# A nanobody against a PadR domain

A histidine sits on a β-strand of the target, offering a ring that can both pack and hydrogen-bond. The target is the N-terminal domain of a PadR transcription regulator from Cytophagales, and the binder is a nanobody. All structures were computed, and calculation alone decided whether a change strengthened, weakened or maintained binding.

Target: MVKEYLGELEELILLLIITLKDDAYGLSIRRSLKDQANRTMTIGSVHGTLNRLEKKGLAISHYSDATEVRGGRSKRIFAVTAIGKRALEKSRDIKVNLWKQIPELTIS

Starting nanobody: QVQLVESGGGLVQAEGSLRLSCLVSGDGFEDAFLGWYRQAPGKQREFVARIVTEDYIKYADSVRGRFTISKDNSKKTLYLQMGSLQPEDTAVYYCRLATRESYWGQGTQVTVSS

Predicted complex (target, then binder):
């Protein structure tokens, strides 16, 4: 199988899902994209990317039970799969190696 | 089709321990939200614990520190180790496998006597 391509936005959203842990849903991801990655996106575009990640097997989701949160509102919560974590680690390792080959750009 | 079968419930004295098991047949065990819920008579079903991977575990506040969720991918089995049981933990315990859809077991009764 030819290796799978991980787009920049897909990578960012997977990382945000991991950092948000059990609070990773459409609005929290959208907020974090703006706050931590300086990316402004519509909620529809965020969900479009999340649905693609799920279809690729890089993320999974479920609807929380209404009784899990005060207020009774179900949320679609995301988590990164084992395949998704592997894709992130591969992307990171490639970039880290390239950065080390350009010392004047290294931030230490 | 996914089927879930709980076992390990029963009658136990307060401060006792029980271990629940949930055997999952079918696809999807390894990359799914796996969880335990419970329902006492006359009350709403409530969340107890959830696991996706060993790095993604959540507990309800009422059981944190007393219950431990885990899973064994090779046996397709979800576990709940329940310690320091109190009468308030008396309920039918359900396991759940969730992706976009939810699958539930039929439940196992846990009764904690005072």
């Amino acid at each position: 199988m030819v290796k799978e391509y991980l787009g920049e936005l897909e990578e960012l959203i997977l990382l945000l899902i991991i950092t948000l842990k059990d609070d990773a849903y459409g609005l929290s991801i959208r907020r974090s994209l703006k706050d931590q990655a300086n990316r402004t996106m519509t909620i529809g575009s965020v969900h479009g990317t999340l649905n693609r990640l799920e279809k690729k097997g890089l993320a999974i989701s479920h609807y929380s039970d209404a009784t899990e949160v005060r207020g009774g509102r179900s949320k679609r919560i995301f988590a990164v799969t084992a395949i998704g974590k592997r894709a992130l680690e591969k992307s990171r390792d490639i970039k880290v190696n390239l950065w080390k080959q350009i010392p004047e750009l290294t931030i230490s | 089709q996914v089927q879930l079968v709980e076992s390990g419930g029963g009658l136990v004295q307060a401060e006792g321990s029980l271990r629940l098991s949930c055997l999952v047949s079918g696809d999807g065990f390894e990359d799914a939200f796996l969880g335990w819920y419970r329902q006492a008579p006359g009350k709403q079903r409530e969340f107890v614990a959830r696991i996706v991977t060993e790095d993604y575990i959540k507990y309800a506040d009422s059981v944190r520190g007393r219950f431990t969720i885990s899973k064994d991918n090779s046996k397709k089995t979800l576990y709940l180790q329940m310690g320091s049981l109190q009468p308030e933990d008396t309920a039918v315990y359900y396991c759940r496998l969730a992706t976009r859809e939810s699958y539930w077991g039929q439940g196992t009764q846990v009764t904690v006597s005072s």

Numbering runs sequentially along each chain, without an antibody scheme. Every change was made in the nanobody, and each trial was built on and compared with the working design, the best so far.

## The strand face and its borders

The first trial, F33E/D55L, was expected to hurt greatly. In CDR1, F33 had lain against target strand residues I60, S61, H62, I77, F78 and A79, while D55 in CDR2 formed a salt bridge with target K85. The variant could not be placed reliably. It put charge on a largely nonpolar patch and removed an ion pair, and either could have been responsible.

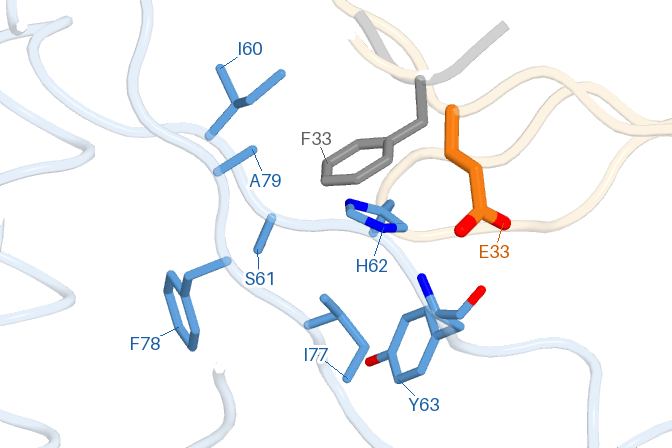
F33E beside target I60, H62, I77 and A79, with the old side chain gray, the new one orange and target residues blue. Only one of the repeated predictions is pictured each time, with dashes for its possible hydrogen bonds; a bond that most other predictions lack is treated as absent in the text.

D31S/R100E was also expected to hurt badly. D31 had rested on target T81, and R100 in CDR3 had paired with target E54, despite lying near target R76. No dependable pose emerged, though a glutamate at 100 might be repelled by that former partner.

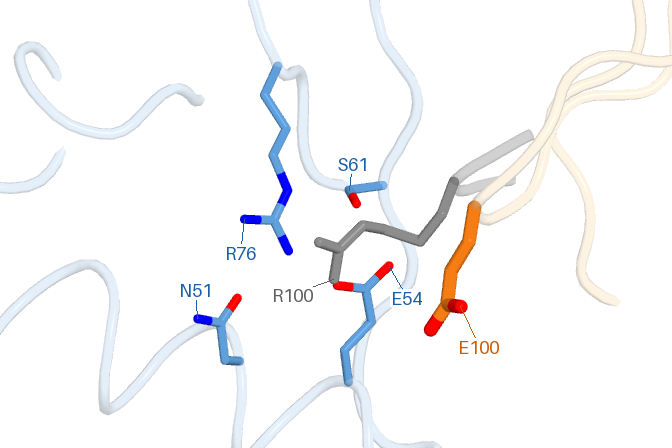
R100E laid onto the earlier pose, near target E54, S61 and R76.

For D31E/R96L, the prediction was that it would hurt. R96 had hydrogen-bonded to target H62 and the Y63 backbone and formed a salt bridge with target E68. Leucine can do none of this, and glutamate lengthened the side chain beside target T81. With the binding mode uncertain, the two effects could not be separated.

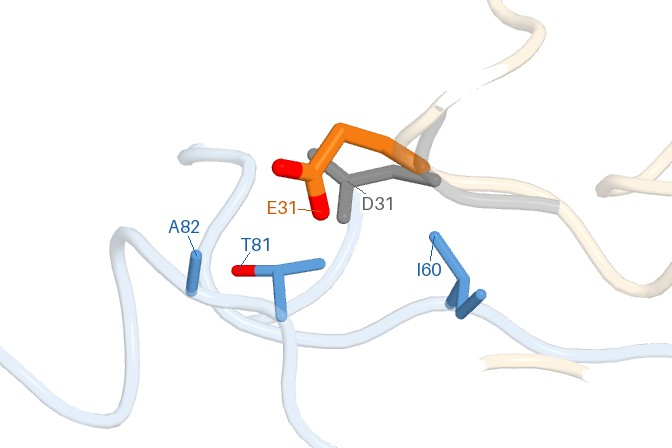
D31E near target I60, T81 and A82.

A large loss was expected from D31L/Y56W. Y56 in CDR2 had packed against target K21, D22 and A79. Tryptophan needs more room, and leucine removed the charge at 31, but the model settled on no convincing arrangement that would show which mattered.

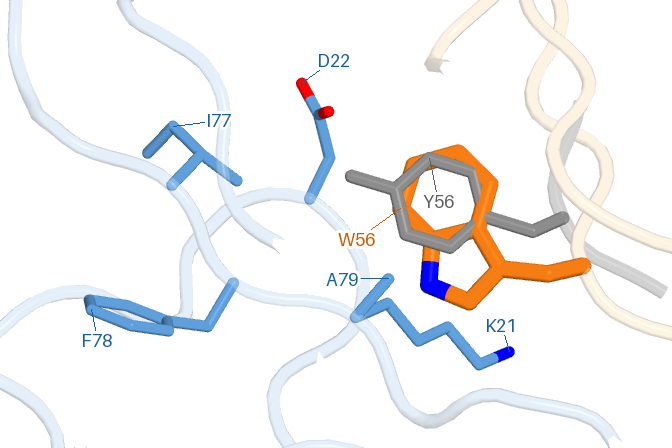
Y56W near target K21, D22 and A79.

F33L/R50Y was likewise expected to hurt severely, leaving the pose unresolved. Leucine lacks the flat ring that had covered the target strands. In CDR2, R50 had touched target H62 and paired with E68, an attraction that neutral tyrosine cannot reproduce.

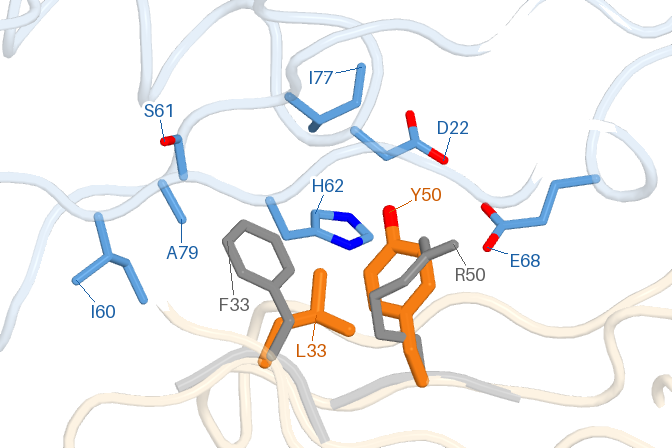
F33L/R50Y laid onto the earlier pose, near target I60, H62 and E68.

## CDR2, the helix lysine and the strands

T53D/E101T was expected to help greatly, and it became the working design. The hydrogen bond from T53 to K85, on a target helix, became a salt bridge from D53, a natural match for lysine. Nanobody Y56 also shifted from target A79 to I77. Position 101 had no lasting target contact in either form, so the new ion pair was the visible explanation, although a contribution from E101T could not be excluded.

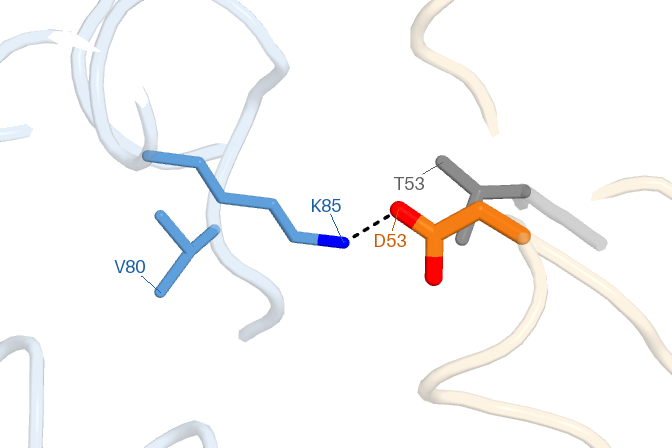
T53D beside target V80 and K85.

F33M/R50Y was expected to hurt substantially. Flexible methionine replaced the ring on the target strands, and tyrosine again removed the charge facing target E68. No trustworthy pose was found. Because this trial and F33L/R50Y shared a change, they could not establish whether position 33 accepts an aliphatic side chain.

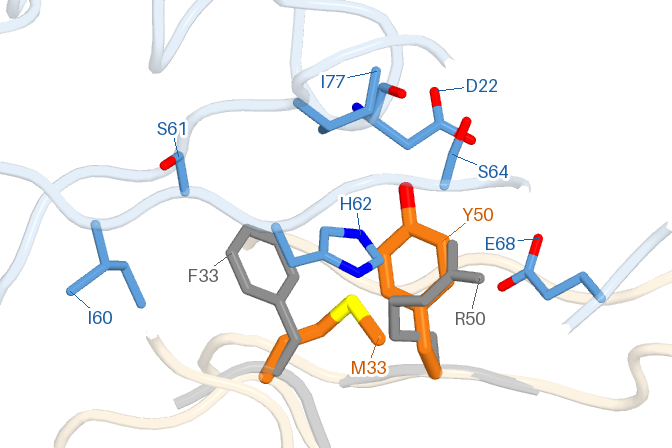
F33M/R50Y laid onto the earlier pose, near target I60, H62, E68 and I77.

D53N/R100S was expected to make little difference, and the working design was retained. N53 traded the salt bridge for hydrogen bonds to target K85 and the V80 backbone. S100 lost the pairing with target E54, and nanobody Y37 and R96 lost contacts with target E68. Meanwhile the nanobody's own E54 paired with K85, and its D55 packed on target I18, perhaps compensating. Neither original charge appeared indispensable.

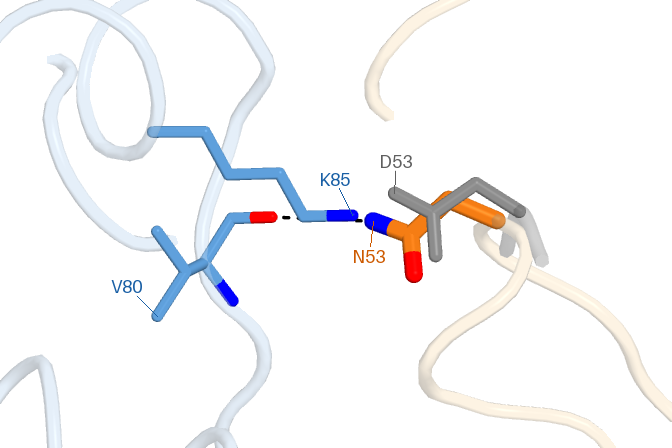
D53N beside target V80 and K85.

The pair F33S/K58N was expected to hurt heavily. Serine is too small to cover the strand patch, and asparagine gave up the salt bridge between K58 in CDR2 and target D22. Both losses were plausible causes, as the complex could not be modelled with confidence.

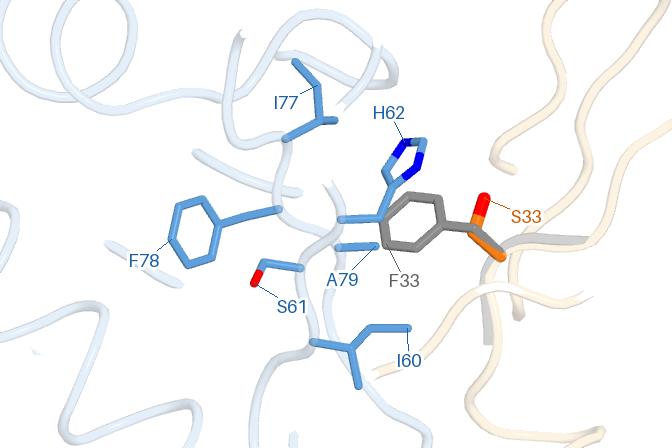
F33S laid onto the earlier pose, near target I60, H62, I77 and A79.

F33W/R100S, too, was expected to hurt greatly and gave no reliable pose. Since R100S had been tolerated alongside D53N, suspicion fell on tryptophan, whose larger ring may not fit where phenylalanine lay on the target strands.

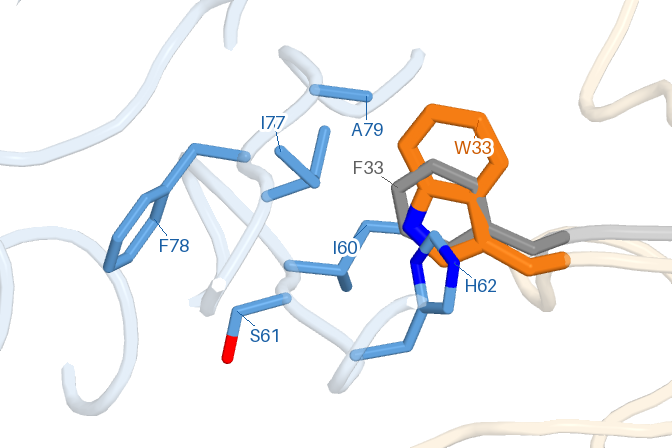
F33W near target I60, H62, I77 and A79.

## The K21–D22 loop and H62

Y56N/A98S was expected to help, and it was carried forward as the working design. N56 exchanged tyrosine's packing on target K21, D22 and I77 for a hydrogen bond to the K21 backbone. In CDR3, S98 kept alanine's packing on target H62 and added a hydrogen bond to it. Both small polar groups thus found partners, and either may have supplied the gain. Nearby, nanobody R50 left H62 and bonded to the target D22 backbone, framework Y37 moved from target E68 to D65, and the F47 backbone bonded to target T67.

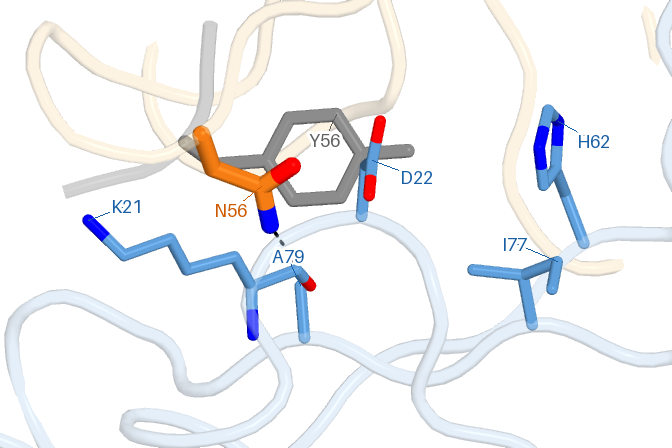
Y56N near target K21, D22, H62 and I77.

With R50F/D53Q, the change was expected to hurt considerably. F50 packed against target D22 and E68 but lost arginine's backbone hydrogen bond to the first and salt bridge to the second. Q53 only grazed target K85 and its neighbours, although nanobody D55 paired with that lysine instead. A nonpolar ring between two acids was probably a poor trade, and glutamine may have been too long to bond as aspartate and asparagine had.

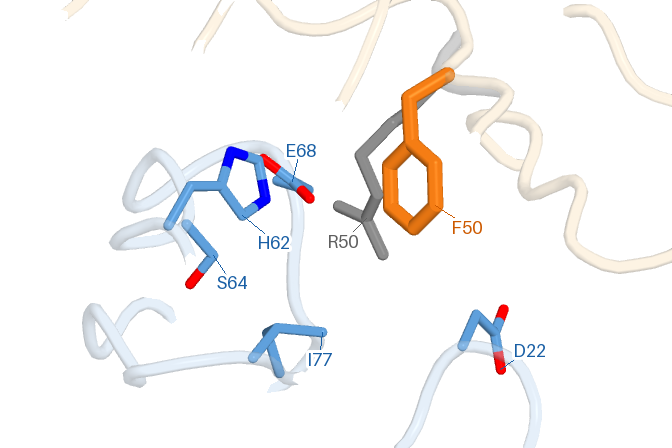
R50F near target D22, H62 and E68.

## The edges of the site

D31W/I57Y was expected to hurt. In the working design, D31 both packed on target T81 and hydrogen-bonded to the A82 backbone, and tryptophan kept only the packing. Position 57 in CDR2 merely brushed target D22 before and after, while nanobody D55 gained a salt bridge to target K85. The missing hydrogen bond was a possible cause.

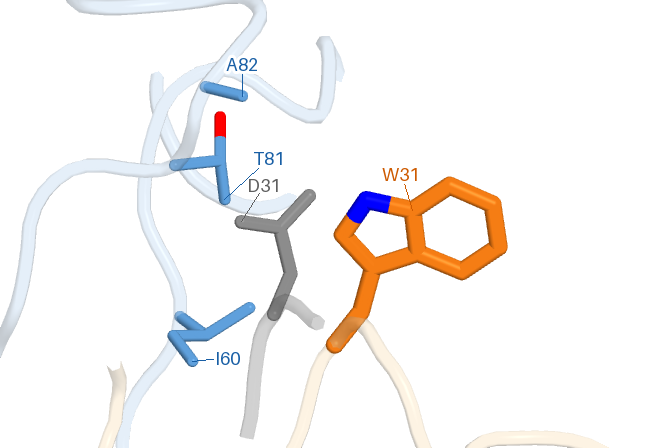
D31W near target I60, T81 and A82.

N56R/T99S was expected to hurt markedly. Yet R56 bonded to the backbones of target K21 and F78, packed on K21 and A79, and formed a salt bridge with D22. Nanobody R50 swapped its D22 backbone bond for a salt bridge too, and position 99 in CDR3 remained marginal to target S61 and H62. These contacts did not explain the loss.

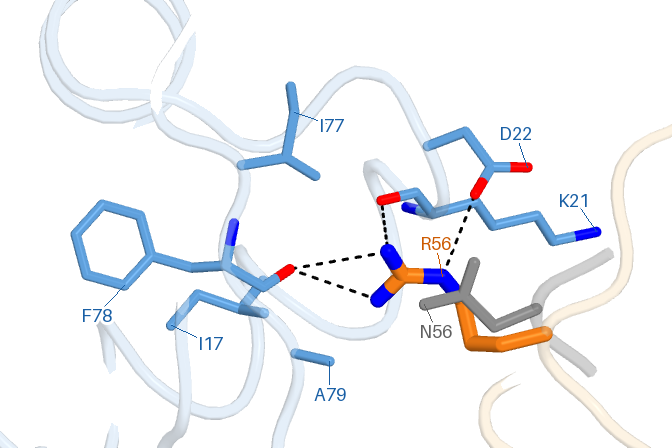
N56R near target K21, D22, F78 and A79.

A steep decline was expected for V52I/T99G. In CDR2, I52 packed on target A79 as valine had, and G99, like threonine, scarcely reached target S61 and H62. The contacts offered no reason, though isoleucine might crowd its position or glycine might loosen CDR3.

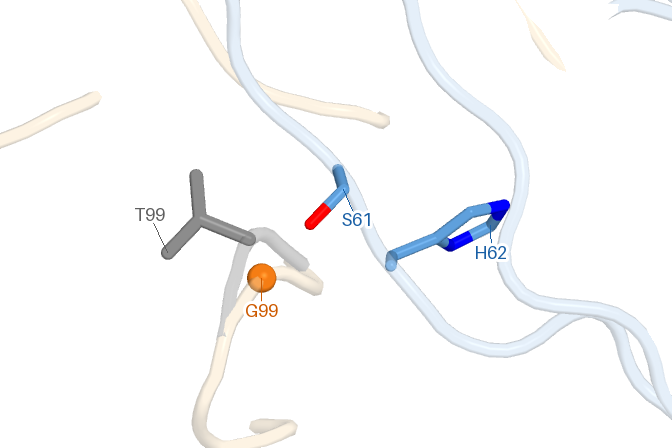
T99G near target S61 and H62.

D31E/V52G was expected to hurt greatly. E31 lost both the packing on target T81 and the bond to the A82 backbone, making only a glancing contact with I60. G52 had no side chain to meet target A79. Nanobody D55 paired with target K85, but this apparently did not offset two lost points of attachment.

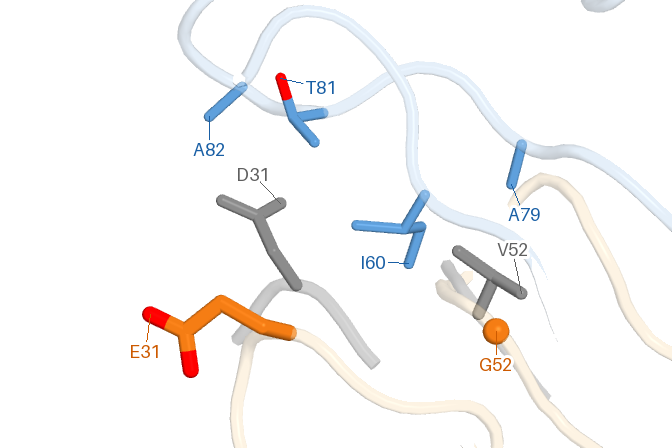
D31E/V52G near target I60, A79, T81 and A82.

## What the target asks of a binder

The best design carried T53D/Y56N/A98S/E101T. It was predicted to bind far better than the starting nanobody, with a confidently modelled interface.

Final nanobody: QVQLVESGGGLVQAEGSLRLSCLVSGDGFEDAFLGWYRQAPGKQREFVARIVDEDNIKYADSVRGRFTISKDNSKKTLYLQMGSLQPEDTAVYYCRLSTRTSYWGQGTQVTVSS

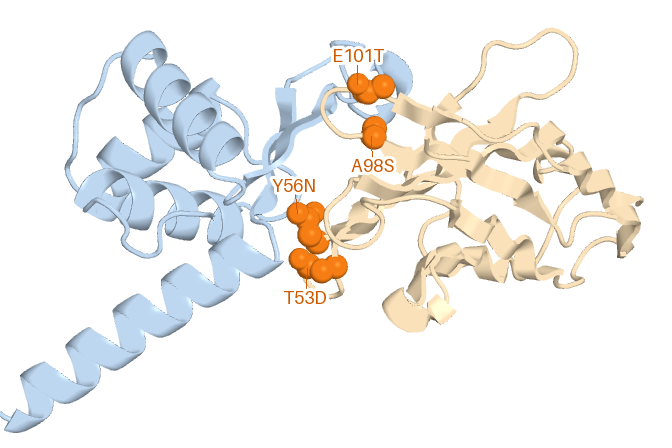
The final complex, with the target pale blue, the nanobody pale orange and side chains that differ from the start as orange spheres.

The predictions favored a nonpolar centre surrounded by well-matched polar groups, although paired changes leave each preference an inference. At the centre, they favored nanobody F33 across the target strands and V52 against target A79. Around it, they favored short side chains that hydrogen-bond: D31 to the target A82 backbone, N56 to the K21 backbone and S98 to H62. Target K85 was suited by aspartate at nanobody position 53, with asparagine tolerated, and target D22 and E68 by arginine at 50. Nanobody K58, R96 and framework residues 37, 46 and 47 completed the modelled interface, while R100 seemed replaceable by serine.

The predictions argued against replacing F33 or D31, putting an aromatic ring at 50, resizing V52 or reversing the charge at 100. Variants with a large side chain at 56 or a smaller one at 99 also fared poorly, even when the modelled contacts looked intact or richer.